Q: The target is a metal-dependent transcriptional regulator from Eubacteriales, with this sequence: MRTFVNESAENYLETILILSKKLPVVRSVDIANELGFTKPSVSVAMKNLRQKNQITVTDSGFIYLTDSGKEIAEMIYERHRILSELLISLGVPEDIATQDACRIEHVISAESFDAVKKAIRRCREREDSAPVNPSASPATSTQS

The starting antibody Fv is: VH: QITLKESGPTLVKPTQTLTLTCTFSGFPWTHSLIEMSWIRQPPGKALEWLASIYLKDTKLYNPSLKSRLTVTKDTSKNQVVLTMTNMDPVDTATYYCARSLMFLADYWGQGTLVTVSS VL: DIQMTQSPSSLSTSVGDRVTITCRASQDISEDLAWYQQKPGKAPKLLIYDADALKSGVASRFSGSGSGTDFTFTISSLQPEDVATYFCQQYYDMSTTFGQGTKLEIK

Predicted complex (target, then binder):
């Protein structure tokens, strides 16, 4: 069972990353609005992330990801994208695929996610190659 | 050899519904990661993704156009069909069908120019 | 949507020259960028995917680089058959978008 802190921290870090692409600066109120959480709950989370050196907070209340916080946020965002697309390709409706990706991205191991990415890459490479009959070479397959 | 060919009207009037058919050959559509996509290019402008459909029949649409688009397929006929309602002169473009794998389009049709004018 | 800004819009160089084309994303797209070649009246052709991976069967004079927001496409030694329009595509999110293209001509 994953700890509450790890799952909550990853969700906040991902949200800060996303907001930093839309807003000139990110503040606790922006995070609260995005996630639908109370401002006191977000304030506690930001204090915890700051203690872990995953964010910095300026005197004006501006929130920035550290290198370590950004690494985690980017990892989680990549998982979200890839898992959503995979589920959609497997026939899962987009709304359900996105919701399930949000759940899976925090609990999947790095090893399992890397295996998923490699499987997608191998599938892409296989489709790029010249198609051949698997039971034949060009010289033997032409009339079979 | 993988081939894709777009067919349908080349001239439609404003408010009419456009229906385009993509007929493909040269690959079995048996991999769930393969999607067929519709992409258009207005004259002198960038390409714009419209819709995608997967083997398992899930569909994705460009959000700005979603209310006007429907994509369907008939895998027994090797066909994918795009329907776009309420055509307007700004929709004049070359319309392409493409085979994609996770949105990476590796094979494209030649495209068909659709002109929307009164 | 993620905006893709491509430069230059056109380029005229000599056979044998090194050609460089750039693509800038309006946000970080990691390495989820492809480069296509399109000759007049022909279907687009995928050359480079994942920023720097050469598609099978594509000549080695073509290459790509970059990560994040700034990407570069290079032809190391221009050949006559390389006259075409080149464009980039981001597939970082499911609303994929394209650059407007660069027309490449030979002097």
């Amino acid at each position: 069972m994953r700890t509450f802190v790890n799952e909550s921290a990853e969700n906040y870090l991902e949200t800060i990353l996303i907001l930093s692409k839309k807003l000139p600066v990110v503040r606790s109120v922006d995070i609260a609005n995005e996630l639908g959480f109370t401002k006191p709950s977000v304030s506690v989370a930001m204090k915890n992330l700051r203690q872990k050196n995953q964010i910095t907070v300026t005197d004006s209340g501006f929130i920035y990801l550290t290198d370590s916080g950004k690494e985690i946020a980017e990892m989680i965002y990549e998982r979200h994208r890839i898992l959503s697309e995979l589920l959609i390709s497997l026939g899962v409706p987009e709304d359900i695929a996105t919701q399930d990706a949000c759940r899976i991205e925090h609990v999947i191991s790095a090893e399992s996610f890397d295996a998923v990415k490699k499987a997608i890459r191998r599938c892409r490479e296989r489709e790029d190659s010249a198609p051949v009959n698997p039971s034949a070479s060009p010289a033997t397959s032409t009339q079979s | 050899q993988i081939t894709l060919k777009e067919s349908g009207p080349t001239l439609v009037k404003p408010t009419q519904t456009l229906t385009l058919t993509c007929t493909f050959s040269g690959f079995p559509w048996t991999h769930s990661l393969i999607e067929m996509s519709w992409i258009r290019q207005p004259p002198g402008k960038a390409l714009e993704w419209l819709a995608s459909i997967y083997l398992k029949d899930t569909k994705l649409y460009n959000p700005s156009l979603k209310s006007r688009l429907t994509v369907t397929k008939d895998t027994s006929k090797n066909q994918v069909v795009l329907t776009m309602t309420n055509m307007d002169p700004v929709d004049t473009a070359t319309y392409y069908c493409a085979r994609s794998l996770m949105f990476l389009a590796d094979y494209w049709g030649q495209g068909t120019l659709v002109t929307v004018s009164s | 949507d993620i905006q893709m800004t491509q430069s230059p819009s056109s380029l005229s160089t000599s056979v044998g020259d090194r050609v460089t084309i750039t693509c800038r994303a309006s946000q970080d797209i990691s390495e989820d960028l492809a480069w296509y070649q399109q000759k007049p009246g022909k279907a687009p052709k995928l050359l480079i995917y994942d920023a720097d991976a050469l598609k099978s069967g594509v000549a080695s004079r073509f290459s790509g680089s970059g990560s994040g927001t700034d990407f570069t496409f290079t032809i190391s030694s221009l050949q006559p058959e390389d006259v075409a329009t080149y464009f980039c595509q981001q597939y970082y999110d499911m609303s994929t978008t394209f650059g407007q293209g660069t027309k490449l001509e030979i002097k």

A: Every structure and outcome discussed here is a computational prediction, and none comes from an assay.

Q: Numbering sequentially along the binder's heavy (HC) and light (LC) chains, the first mutant has HC D106->E and LC D93->Y. HC D106 only grazes target E127, and LC D93 has no steady partner. Would this be a stronger or a weaker candidate for binding?

A: Weaker, the prediction suggests. No reliable pose emerges, so contacts cannot explain the drop. The starting design remains the current lead.

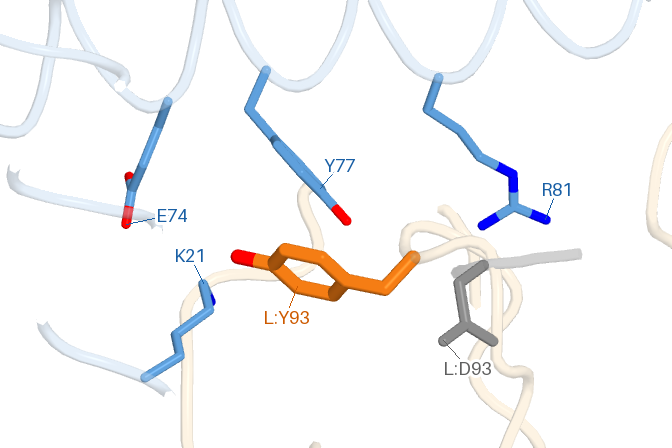
LC D93->Y, with the old side chain in gray, the new one in orange, and target K21, E74, Y77 and R81 in blue. These views use one predicted model apiece and draw its polar contacts as dashes; a bond that most other predictions lack is treated as absent in the text.

Q: HC L60, in CDR-H2, rests against target I88 and E94. Is HC L60->F an upgrade?

A: No, a predicted downgrade. The placement of the binder is uncertain, but a rigid ring may fit this spot less well than leucine.

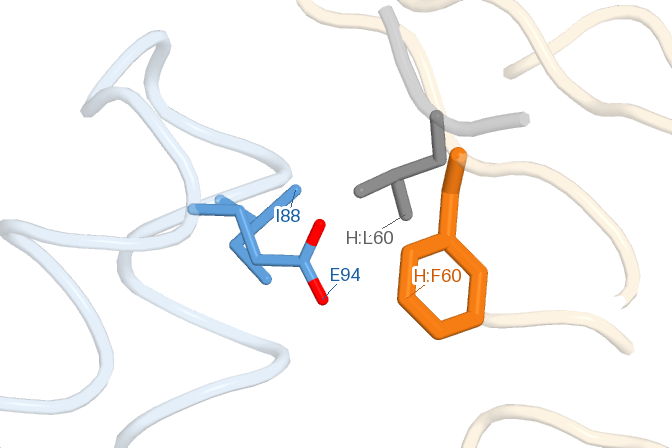
HC L60->F beside target I88 and E94.

Q: HC T58 hydrogen-bonds to the backbone of target I88 and touches G91 and V92. HC L101 lies against target C123, R124 and E127. Would HC T58->N with HC L101->F bind more weakly than the current lead, or more strongly?

A: More weakly, the model suggests, and without a trustworthy pose. Either mutation could disturb close packing, but their effects cannot be separated.

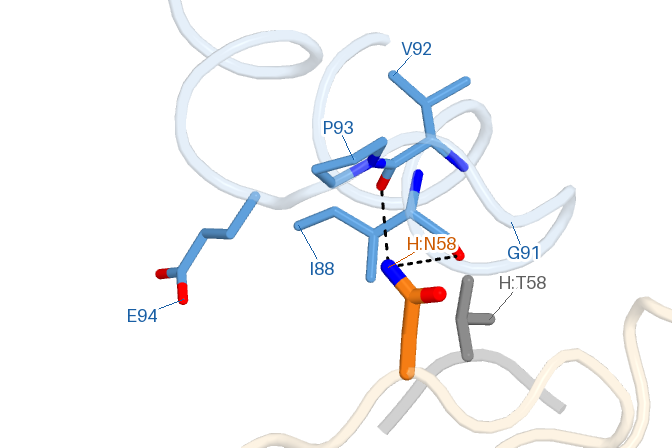
HC T58->N with target I88, G91, V92, P93 and E94.

Q: Assume LC Y49->N and LC Y92->E are introduced. LC Y49, in the framework, brushes target E125 and D128. LC Y92, in CDR-L3, leans on target Y77 and R81, with a backbone hydrogen bond to the latter. Is binding predicted to drop?

A: Yes, it is predicted to drop. There is no dependable structure to show why, though losing aromatic surface may contribute.

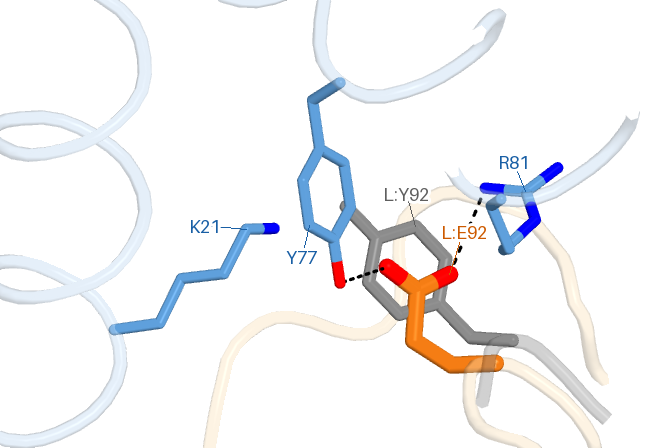
LC Y92->E near target K21, Y77 and R81.

Q: HC Y54 sits against target I88 and S89, and HC R99 forms a salt bridge with target E127. Would HC Y54->T plus HC R99->Y make a stronger or a weaker candidate?

A: Weaker, by the prediction. The new contacts are unresolved, but tyrosine cannot keep the salt bridge, and threonine probably covers less of the target helix.

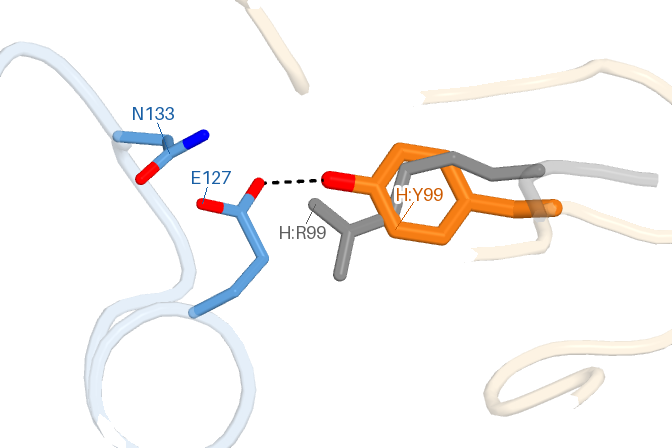
HC R99->Y with target E127 and N133.

Q: HC T58->N again replaces the threonine bonded to target I88, now alongside LC K55->R, where the lysine touches target D128. Is this pair an upgrade?

A: No, a computed downgrade, with no clear pose. Both mutants carrying HC T58->N fall behind, which casts suspicion on it, although it never appears alone.

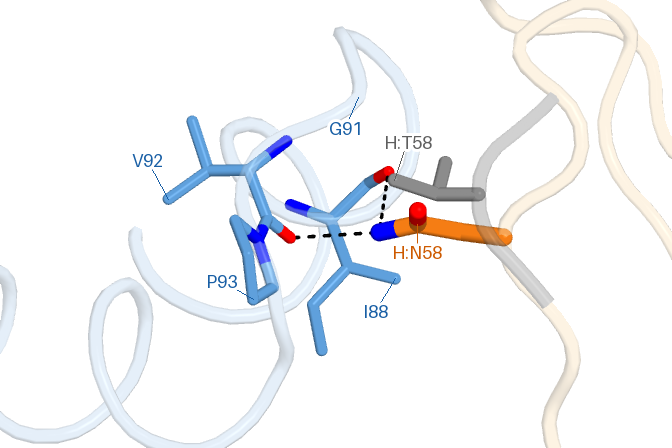
HC T58->N with target I88, G91, V92 and P93.

Q: LC Y49->E changes only the tyrosine that skims target E125 and D128. Would it bind more weakly than the current lead, or more strongly?

A: Probably neither, as the predictions are roughly equal. The glutamate forms a salt bridge with target R124 while LC D50 loses its own, so one pairing may simply replace another. The starting design is still the current lead.

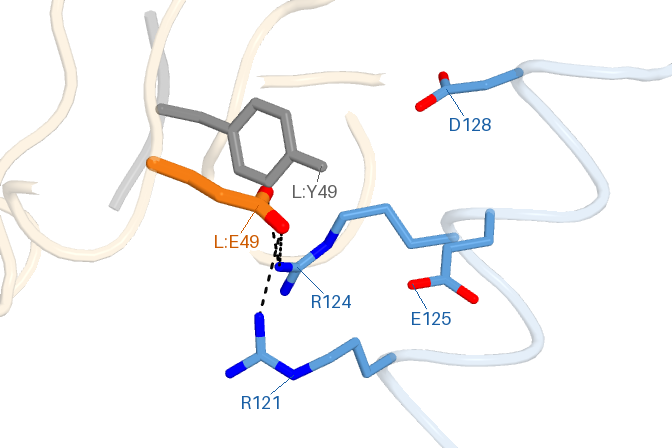
LC Y49->E among target R121, R124, E125 and D128.

Q: Assume LC Y92->L is introduced, removing the ring that lies on target Y77 and R81. Is binding predicted to drop?

A: No, it is predicted to rise sharply, and this mutant becomes the current lead. The leucine settles against target E78 and I82. Elsewhere, hydrogen bonds appear from HC Y54 to target E85, from the HC L101 backbone to target R124, and from LC Q27 to target K21, while LC D32 loses its salt bridge with target R81.

A compact hydrophobic side chain seems to seat better on this helix than a large ring. Glutamate would put a negative charge near target E78, which may help explain the earlier result with LC Y92->E.

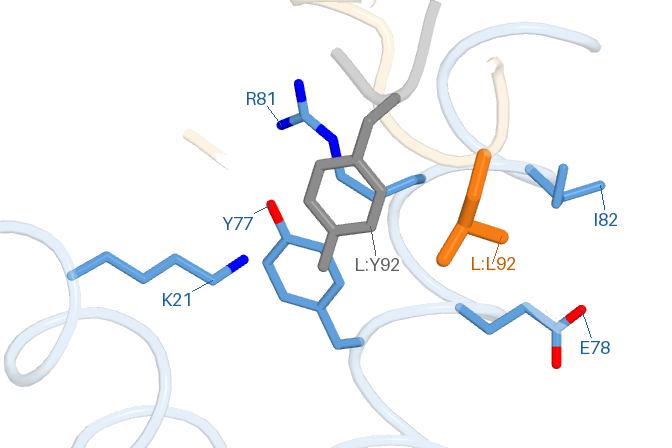
LC Y92->L with target K21, Y77, E78, R81 and I82.

Q: In that lead, HC F103 in CDR-H3 and LC M94 in CDR-L3 both press against target E85. Would HC F103->S with LC M94->S be a stronger or a weaker candidate?

A: Stronger, according to the model, and both are carried forward. HC S103 hydrogen-bonds to target E85 through its side chain and backbone, while LC S94 still touches that glutamate. A carboxylate probably prefers hydrogen-bond donors to greasy neighbours, though neither mutation can be credited alone.

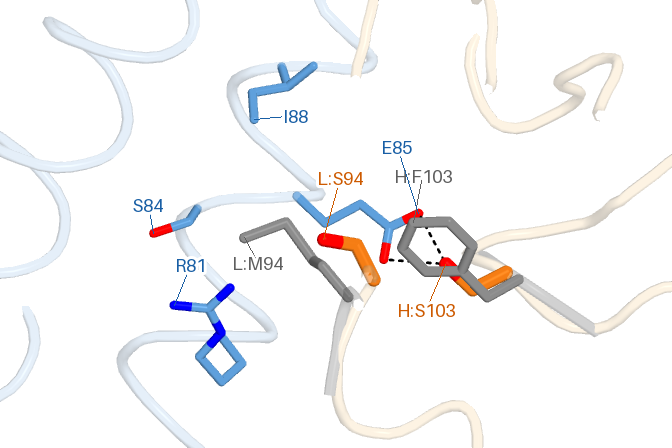
LC M94->S and HC F103->S around target R81, S84, E85 and I88.

Q: HC H31, in CDR-H1, touches target C123, and LC D32, in CDR-L1, now sits near the like charge of target E78. Is HC H31->N with LC D32->Y an upgrade?

A: Yes, a predicted upgrade, and both join the current lead. HC N31 hydrogen-bonds to target E127. LC Y32 hydrogen-bonds to target E78 and lies against it and I82. Trading repulsion for a bond plausibly helps, even though LC E31 now comes near target E78, but the gain belongs to the pair.

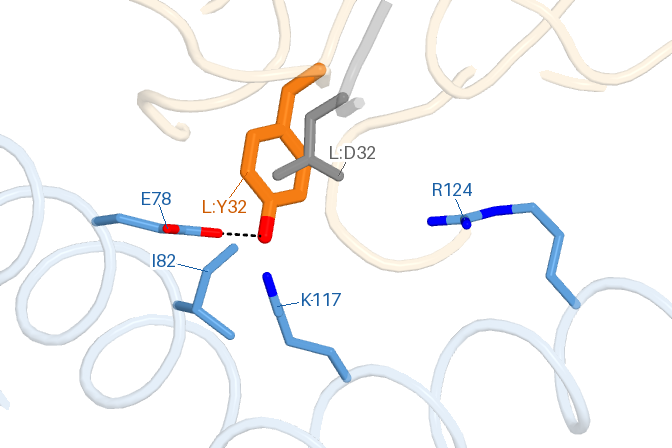
LC D32->Y with target E78, I82, K117 and R124.

Q: HC L101 nestles against target C123, R124 and E127. LC D93 now has a hydrogen bond to target Y77 and a salt bridge with R81. Would HC L101->D plus LC D93->R bind more weakly than the current lead, or more strongly?

A: Far more weakly, the prediction says, and in a different pose. There, HC D101 pairs with target R124 and LC R93 with target E71. These salt bridges apparently cannot make up for losing the leucine's packing and reversing the charge that faces target R81.

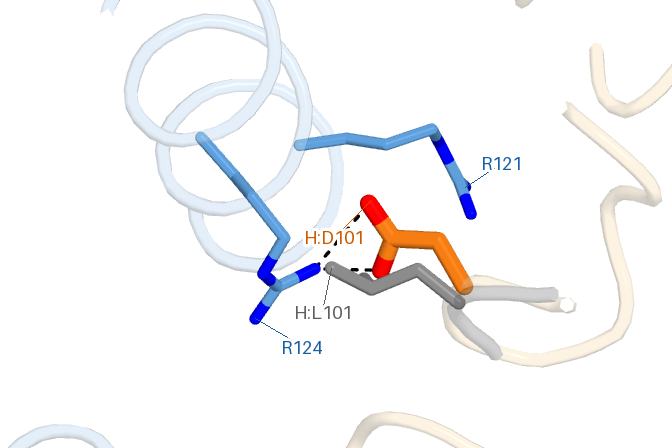
HC L101->D near target R121 and R124, with the old binder laid onto the new pose.

Q: Assume HC S103->T replaces the serine bonded to target E85. Is binding predicted to drop?

A: No, it is predicted to stay level, so the current lead keeps serine. Threonine retains the side-chain bond to target E85 without the backbone one, and LC S94 gains a hydrogen bond to target R81. Either small hydroxyl residue seems to serve.

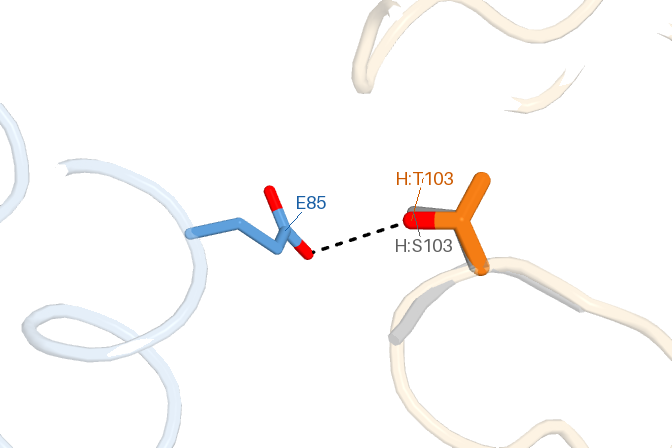
HC S103->T beside target E85.

Q: HC L60 contacts target I88 and E94, and LC D50, in CDR-L2, forms salt bridges with target R121 and R124. Would HC L60->F with LC D50->T be a stronger or a weaker candidate?

A: Much weaker, as modelled. HC F60 keeps the same neighbours, but LC T50 scarcely reaches target R124, and its salt bridges are gone. Losing the charge is a likely cause, though HC L60->F is also unfavorable alone in the starting design.

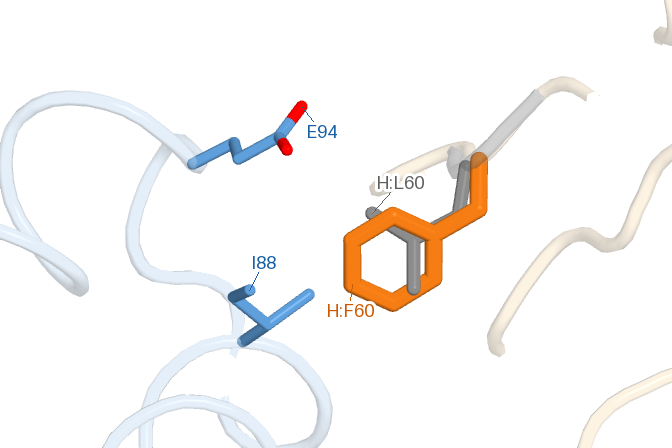
HC L60->F with target I88 and E94.

Q: HC L104, in CDR-H3, rests on target R124. Is HC L104->F an upgrade?

A: No, a downgrade is expected. The ring still meets target R124, and some hydrogen bonds appear elsewhere, but HC S103 loses its bonds to target E85 and LC Y49 comes away from target R124. The extra bulk may displace the loop.

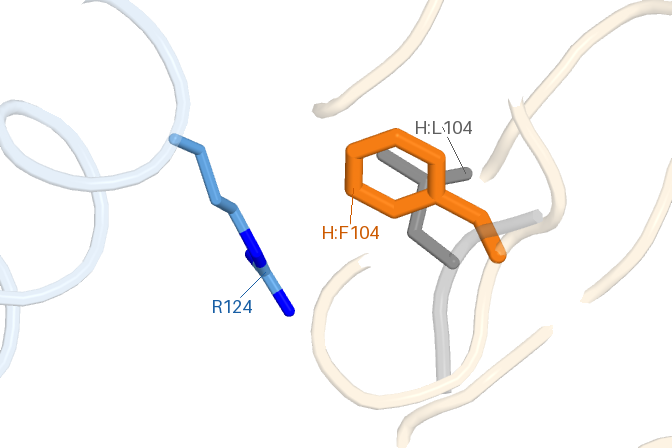
HC L104->F beside target R124.

Q: Which design ranks best overall?

A: The one carrying HC H31->N, HC F103->S, LC D32->Y, LC Y92->L and LC M94->S. It is predicted to bind far better than the start, with a confidently modelled interface. Its sequence is: VH: QITLKESGPTLVKPTQTLTLTCTFSGFPWTNSLIEMSWIRQPPGKALEWLASIYLKDTKLYNPSLKSRLTVTKDTSKNQVVLTMTNMDPVDTATYYCARSLMSLADYWGQGTLVTVSS VL: DIQMTQSPSSLSTSVGDRVTITCRASQDISEYLAWYQQKPGKAPKLLIYDADALKSGVASRFSGSGSGTDFTFTISSLQPEDVATYFCQQYLDSSTTFGQGTKLEIK

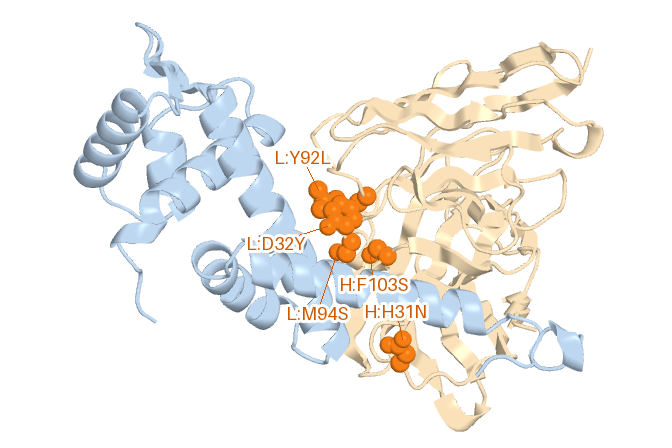
The whole final complex, with the target in pale blue, the binder in pale orange, and side chains that differ from the start as orange spheres.

Q: What does this target want from a binder?

A: Along the target helix from Y77 to I82, the predictions favor leucine at LC 92, the clearest single gain. Paired mutations also support tyrosine at LC 32 and aspartate at LC 93. Target E85 appears to suit a small hydroxyl residue at HC 103, with serine at LC 94 nearby. Around target I88, the favored set is HC Y54, HC T58 and HC L60.

From target R121 to E127, the predictions favor complementary charges at LC D50 and HC R99, a hydrogen-bonding HC N31, and leucines at HC 101 and HC 104. They argue against phenylalanine at HC 60 or HC 104. Less certainly, since the evidence comes from pairs, they also discourage replacing HC T58 or HC L101, placing an acid at LC 92, or removing the acids that face the target's arginines.